# Designing a minibinder against a VOC domain-containing protein

How does a small protein grip a site that mixes exposed backbone, charges and greasy side chains? The target, a VOC domain-containing protein from Pseudomonadota, presents a strand edge carrying both hydrophobic and acidic residues, beside a loop rich in proline and glycine. All structures and binding effects described here are computed predictions, not measurements.

Target sequence: MIDHLEISVSNLSAASAFYSAALAPLGYRHVVAREALCGFGTSEIAPEFWVRTGGPSQPLPHVAFNCASRELVRRCYAAAVTTGAGSLVEPTLMTRVHANYFAAQVRDPDGHNIEFACHAAESL

Starting binder, 94 residues: SVIEDFLEELRSFLKSFFGFSDADADKAVDVAKAVLESGDKREVNVGGLRVVIEPTDDDDFDFDDFDGVSITIKVYDTDGDGNAVRIRMRVKDD

This is the structural model for those sequences.
């Protein structure tokens, strides 16, 4: 099981502000803060997503976060944009991926592509 | 087996996250298997990336004693020098 994904960022404070806002609807919290490293997760004991200072990741990854509903996709996207993040894809159905794939994409402060995606069948 | 399931999870992750071909993912998984058998760090260039695989040696993130298999995968641009994407994979034996 993959239990730790870490990317590199150029400004830890800016990245922390972005991820704290964007991932909050999913129940992620800023669990660990160190001088050069921040951890985010739904558990205080084992943060699942980390950002480390040192510059943008090379290669520059595309990171997707699973959302249980389309509303959560919209909420994560709106929160991200409110921090000033660049919008790449507004929340929309992407049937070229599969019939129920509902997603949005933004850029974090370093240009990492951050996606919020829901795989579940539509609900009203 | 537990180890075969672990290696298949890694294979699937490398294909989906980094876009590796079947052949490139297989090469990286073979390296991971060699690391598990030898306990030694290894690396391979696949998919235009430098993939470094090693047994996890992490004093700063040890929240408990882990009894099982743990490896760290670091992925760099071929010319990259420090800003890897890092992944840890763990599975409890038993």
């Amino acid at each position: 099981m993959i239990d730790h994904l870490e990317i590199s960022v150029s400004n830890l404070s800016a990245a922390s502000a972005f991820y704290s806002a964007a991932l909050a609807p999913l129940g992620y919290r800023h669990v660990v803060a160190r001088e050069a490293l921040c951890g985010f997760g739904t558990s205080e004991i084992a943060p699942e997503f980390w950002v480390r200072t040192g510059g943008p990741s090379q290669p520059l990854p595309h990171v997707a976060f699973n959302c249980a509903s389309r509303e959560l996709v919209r909420r994560c996207y709106a929160a991200a944009v409110t921090t000033g993040a660049g919008s790449l894809v507004e929340p929309t159905l992407m049937t070229r991926v599969h019939a129920n794939y509902f997603a949005a994409q933004v850029r974090d402060p370093d240009g990492h592509n951050i996606e919020f995606a829901c795989h579940a069948a539509e609900s009203l | 087996s537990v180890i075969e399931d672990f290696l298949e999870e890694l294979r699937s992750f490398l294909k989906s996250f980094f876009g590796f071909s079947d052949a490139d993912a297989d090469k990286a998984v073979d390296v991971a298997k060699a690391v598990l058998e030898s306990g030694d760090k290894r690396e391979v260039n696949v998919g235009g990336l430098r993939v470094v695989i090693e047994p996890t040696d992490d004093d700063d993130f040890d929240f408990d004693d882990f009894d099982g298999v743990s490896i760290t995968i670091k992925v760099y641009d071929t010319d990259g020098d420090g800003n890897a994407v890092r992944i840890r994979m763990r599975v409890k034996d038993d």

In the starting model, the binder's fourth strand pairs with the target's N-terminal strand, and its first helix lies against nearby hydrophobic residues. Each round mutates the reference, meaning the best design so far, beginning with this one. All mutations are in the binder.

1. What does A84F do at a loop position where alanine only grazes target Glu6 and Gln58? The variant underperforms the reference in silico. Phe84 rests against target Arg52 and hydrogen-bonds to it through its backbone, but binder Asp77 loses its backbone bond with target Gln58 and its contact with Pro59, and binder Phe63 leaves target Pro47. The ring probably makes room for itself at the expense of existing contacts.

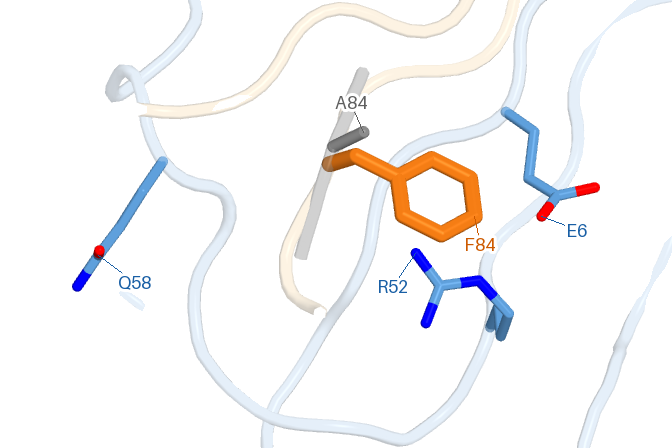
A84F near target Glu6, Arg52 and Gln58, with the old side chain gray, the new one orange and target residues blue. Each close-up shows one of several predicted models, with close polar atoms joined by dashes; a bond that most other predictions lack is treated as absent in the text.

2. Binder Val75, in the third strand, brushes target Gln58 and Pro59. How does V75R fare? The predicted effect is strongly negative. The binder can no longer be placed reliably, so its new contacts are unknown. A long, charged side chain may fit poorly where a compact hydrophobic one sits beside a proline.

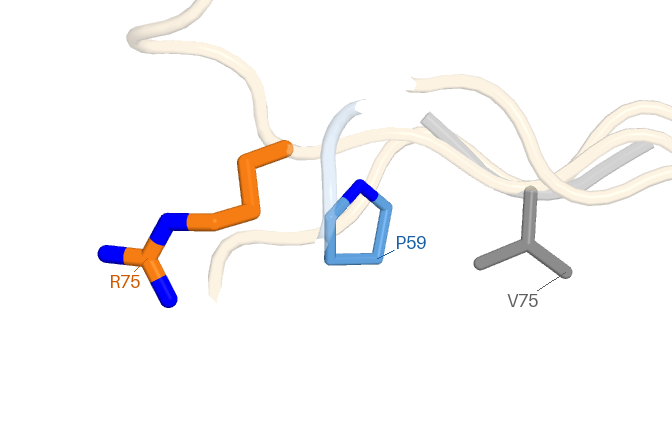
V75R laid onto the reference pose, with target Pro59.

3. What follows from E9Q/R86Y? Binder Glu9, in the first helix, touches target Met1 and hydrogen-bonds to the backbone of Ile2. Binder Arg86, in the fourth strand, pairs backbones and forms a salt bridge with target Glu6, while lying near the like charge of target Arg52. The variant underperforms by a wide margin in silico, and its binding geometry is uncertain. Losing the salt bridge could outweigh any relief of repulsion, but the two mutations cannot be judged separately.

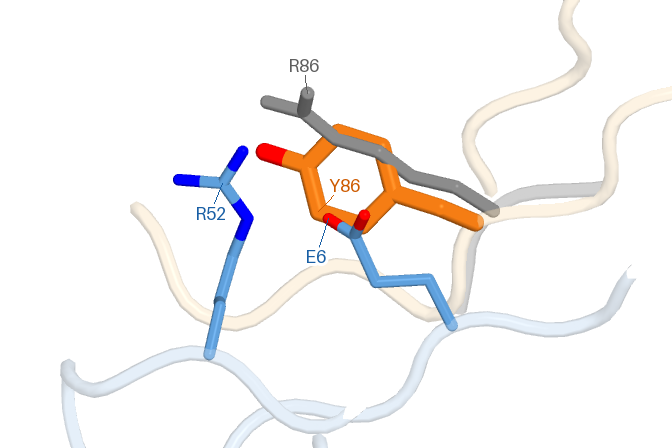
R86Y with target Glu6 and Arg52.

4. Binder Met89, in the fourth strand, lies against target Met1 and Ile2. What is the effect of M89I? It is predicted to be sharply negative, and no dependable complex emerges. Both residues are hydrophobic, so shape is the likelier cause: isoleucine branches next to the backbone and lacks methionine's flexible reach.

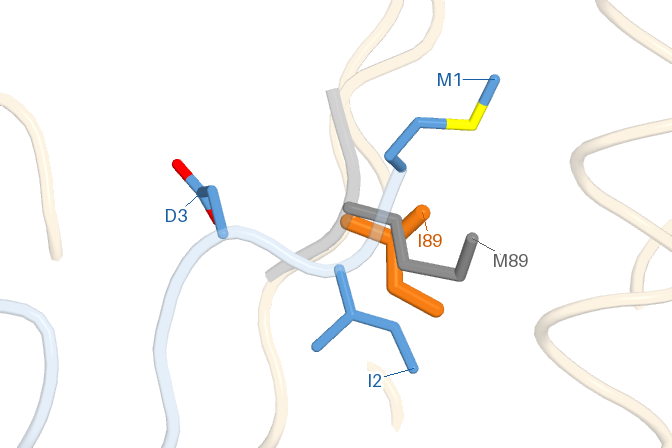
M89I with target Met1, Ile2 and Asp3.

5. How does E9Y compare, given that the binder's glutamate contacts target Met1 and bonds to the Ile2 backbone? In silico it underperforms heavily, leaving the starting design as the reference. There is no trustworthy arrangement to inspect, but a bulky phenol plausibly cannot reproduce the carboxylate's hydrogen bond to the start of the target chain.

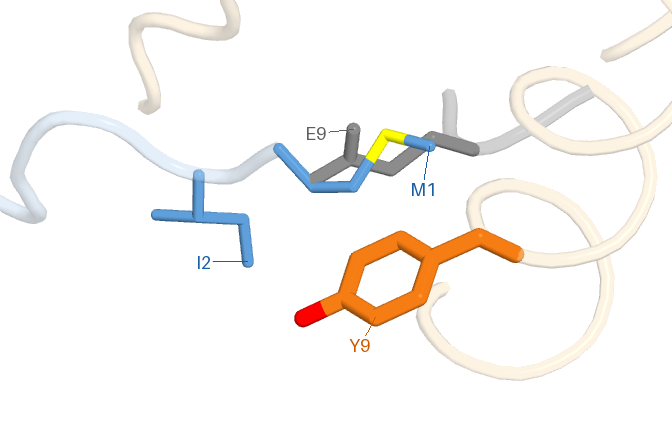
E9Y with target Met1 and Ile2.

6. Binder Phe17, in the first helix, sits against target Leu5, Pro61 and Val63. What happens with F17M? The variant far outperforms the reference in silico and takes its place. Met17 keeps those contacts and adds a backbone-to-backbone hydrogen bond with target His62. Binder Phe18 now reaches target Pro59 and Pro61, and binder Phe63 reaches target Val32. Since the new bond involves only backbone atoms, the slimmer, more flexible side chain probably helps indirectly, by letting the helix settle against the target.

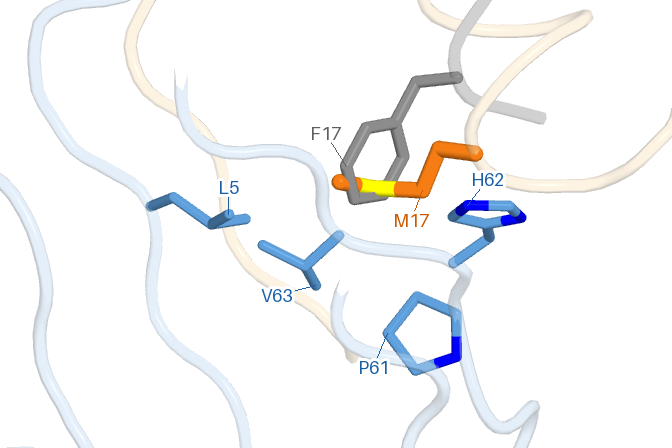
F17M with target Leu5, Pro61, His62 and Val63.

7. Binder Arg88, in the fourth strand, pairs backbones with target Asp3 and His4 and forms a salt bridge with Asp3. What does R88Q bring? Its predicted effect is negative. Gln88 preserves the pairing and touches His4, but the salt bridge is gone, and binder Phe63 parts from target Val32 and Trp50. Glutamine seems to offer too little in exchange for what arginine provides.

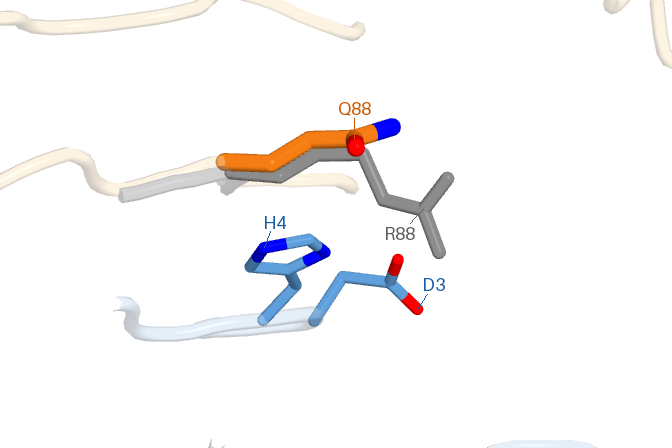
R88Q with target Asp3 and His4.

8. And R88W, which replaces the same partner of target Asp3? This variant performs about level with the reference in silico, and Arg88 stays. The backbone pairing survives, while the salt bridge and the same Phe63 contacts disappear. However, Trp88 spreads over target His4 and Glu6, binder Glu9 gains packing with target Ile2, and binder Phe13 meets target Leu5. The added packing may repay the lost charge pair.

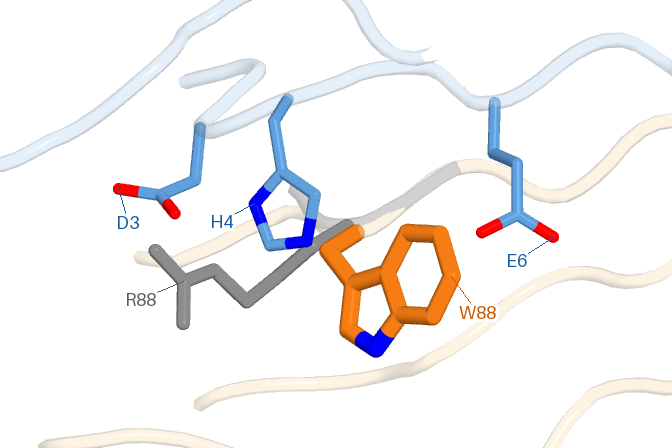
R88W with target Asp3, His4 and Glu6.

9. Binder Phe13, in the first helix, contacts target Ile2, while binder Phe63, in a loop, contacts target Val32 and Trp50. What comes of adding a hydroxyl to each with F13Y/F63Y? The predicted effect is positive, and both mutations join F17M in the reference. Tyr13 still touches Ile2. Tyr63 lies against target His4, Leu37 and Trp50 and hydrogen-bonds to target Glu6 and Arg52. Meanwhile, binder Met17 leaves target Pro61, and binder Glu9 bonds to the backbone of target Met1 instead of Ile2. Tyrosine at position 63 appears well suited to a hydrophobic patch bordered by charges, although neither mutation is tested alone.

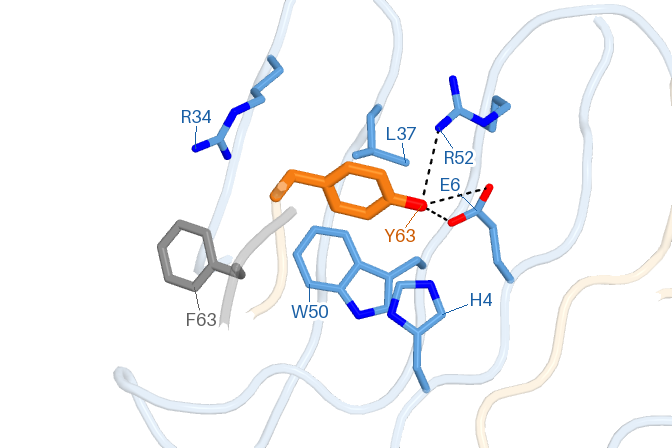
F63Y, with the old binder laid onto the new pose, among target His4, Glu6, Arg34, Leu37, Trp50 and Arg52.

10. What does T78P do in a binder loop where threonine has no lasting contact with the target? The predicted effect is roughly neutral, and the mutation is not kept. Pro78 has no lasting contact either. Binder Arg90 trades its salt bridge with target Asp3 for contact with target Met1, changes that may offset each other.

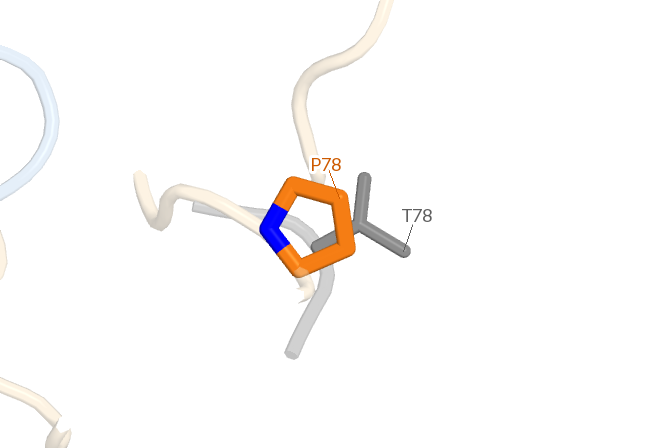
T78P, with no target residue near enough to draw.

11. How does N83T/R88D fare? Binder Asn83, in a loop, touches target Ser8 and Ser57, hydrogen-bonds to the backbones of Gly54 and Pro56, and pairs backbones with Gln58. Binder Arg88 lies along target Asp3 and His4, bridging to the aspartate. The variant greatly underperforms in silico. Both positions keep their backbone pairing, but Thr83 loses the Gly54 and Pro56 bonds and the Ser57 contact, and Asp88 loses the salt bridge. Binder Arg86 also loses its bridge to target Glu6, though binder Met17 regains target Pro61. Lost loop bonds and an acid placed near Asp3 could both contribute.

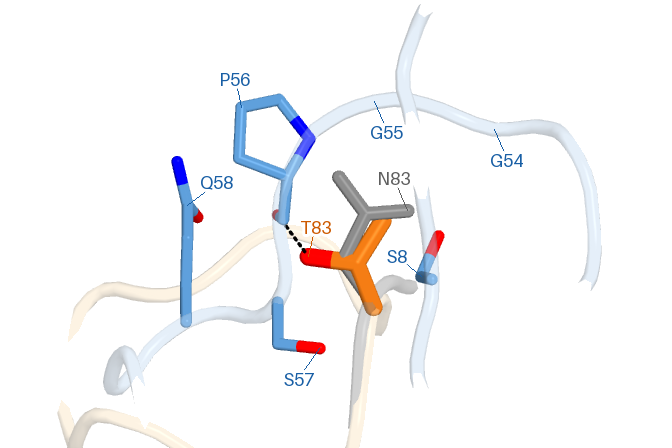
N83T with target Ser8 and the loop from Gly54 to Gln58.

12. Binder Tyr76, in the third strand, makes only glancing contact with target Gln58 and Pro59. What is the result of Y76F? The variant underperforms the reference in silico. Phe76 skims the same residues, so the contacts do not explain the loss.

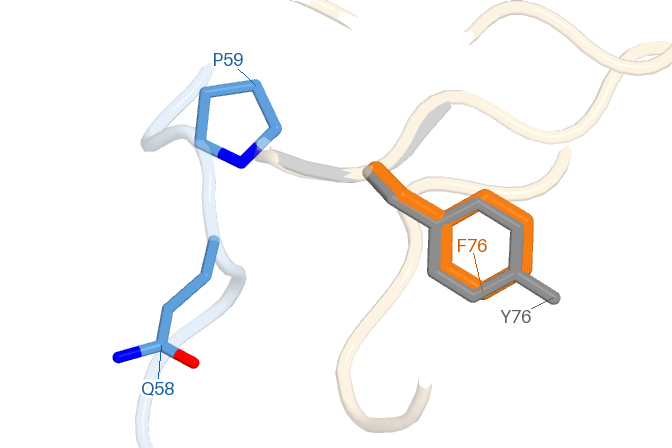
Y76F with target Gln58 and Pro59.

13. What about K33R/D77L? Binder Lys33, in the second helix, has no persistent target contact, whereas binder Asp77, in the third strand, pairs backbones with target Gln58 and rests against Gln58 and Pro59. The prediction is essentially unchanged, and the reference stands. Arg33 stays out of the interface, Leu77 keeps the aspartate's contacts, and binder Asn83 gains a hydrogen bond to target Ser8. Position 77 seems to work through backbone and packing more than charge.

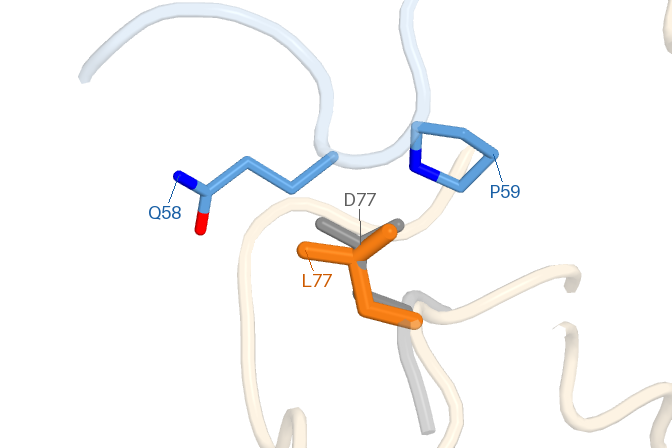
D77L with target Gln58 and Pro59.

14. Binder Glu9 touches target Met1 and bonds to its backbone, and binder Phe66, in a loop, just reaches target Asp3. Where does E9F/F66L lead? The predicted effect is negative. Phe9 contacts target Met1 and Ile2 without the hydrogen bond, and Leu66 makes no consistent contact. Binder Phe6 gains target Met1, and binder Met17 regains target Pro61. The extra packing may not repay the lost bond, though F66L could share the blame.

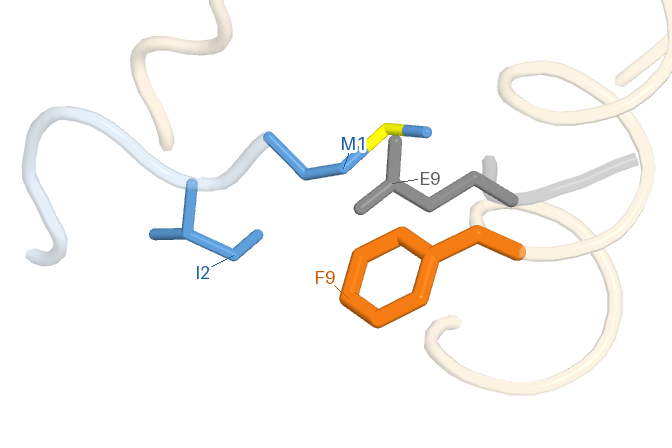
E9F with target Met1 and Ile2.

15. What if E9L alone replaces the glutamate that touches and bonds to target Met1? This variant also underperforms in silico. Leu9 keeps the contact but cannot make the hydrogen bond. With no other contact changing, that bond is the likely reason, in keeping with the other losses at this position. Glutamine, in round 3, could still hydrogen-bond, but it lacks the charge and comes with a second mutation.

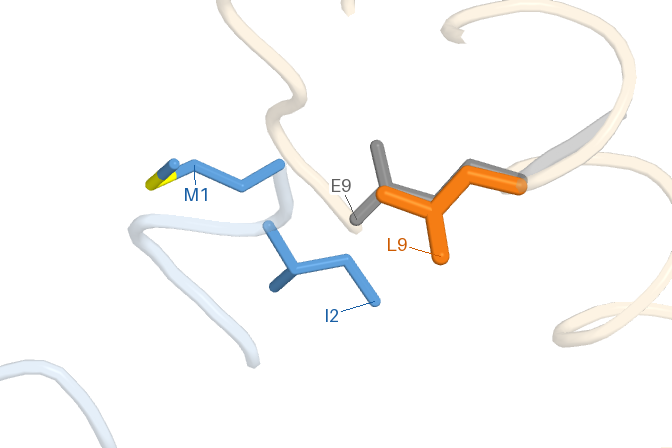
E9L with target Met1 and Ile2.

16. Binder Val85, in the fourth strand, leans on target Pro61. What does V85I change? In silico it roughly ties with the reference and is not adopted. Ile85 reaches target Ser57 and Pro59 as well as Pro61, and binder Met17 regains Pro61. However, binder Val75 leaves target Pro59 and binder Met89 leaves target Met1. The larger side chain appears to redistribute packing without a net gain.

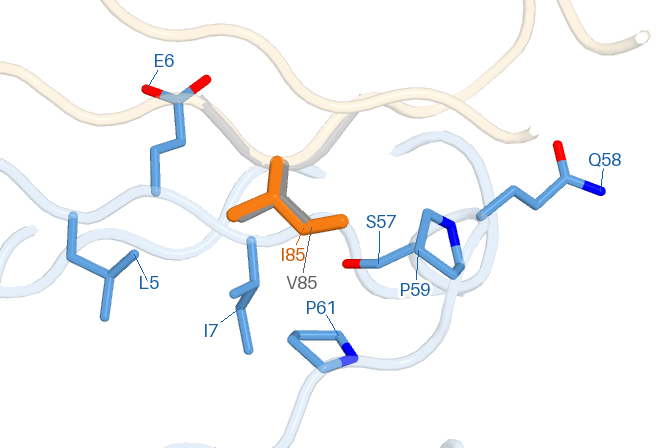
V85I with target Leu5, Glu6, Ile7, Ser57, Gln58, Pro59 and Pro61.

The best design overall is the reference from round 9, carrying F13Y/F17M/F63Y. It far outperforms the starting design in silico, and its interface is predicted with confidence.

Final sequence: SVIEDFLEELRSYLKSMFGFSDADADKAVDVAKAVLESGDKREVNVGGLRVVIEPTDDDDFDYDDFDGVSITIKVYDTDGDGNAVRIRMRVKDD

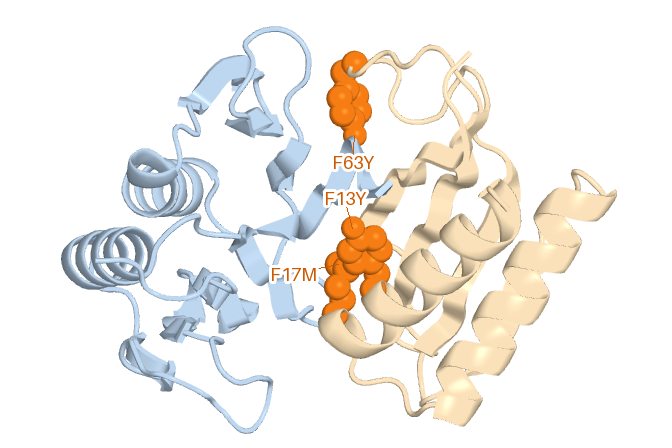
The whole final complex, with the target pale blue, the binder pale orange and the side chains that differ from the start as orange spheres.

What does this target want from a binder? The predictions favor a strand that pairs with the target backbone between Met1 and Glu6. Along it, binder Arg86, Arg88 and Arg90 meet the target acids Glu6 and Asp3, while binder Val85, Ile87 and Met89 cover target Pro61, Ile2 and Met1. Tryptophan at position 88 and isoleucine at 85 are tolerated without gain.

On the binder's first helix, the predictions favor flexible methionine at 17, the clearest single improvement, with Phe18 against the target prolines and glutamate at 9 bonding to the target's N-terminal backbone. Tyrosines at 13 and 63 are favored as a pair, the latter combining ring packing with hydrogen bonds. Binder Asn83 and the backbone of position 77 hold the target loop around Gln58.

The same predictions argue against hydrophobic replacements at binder position 9, arginine at 75, removal of the hydroxyl at 76, phenylalanine at 84, glutamine at 88, isoleucine at 89, and the pairs E9Q/R86Y and N83T/R88D. They favor new contacts that leave the backbone pairing intact and outweigh whatever they displace.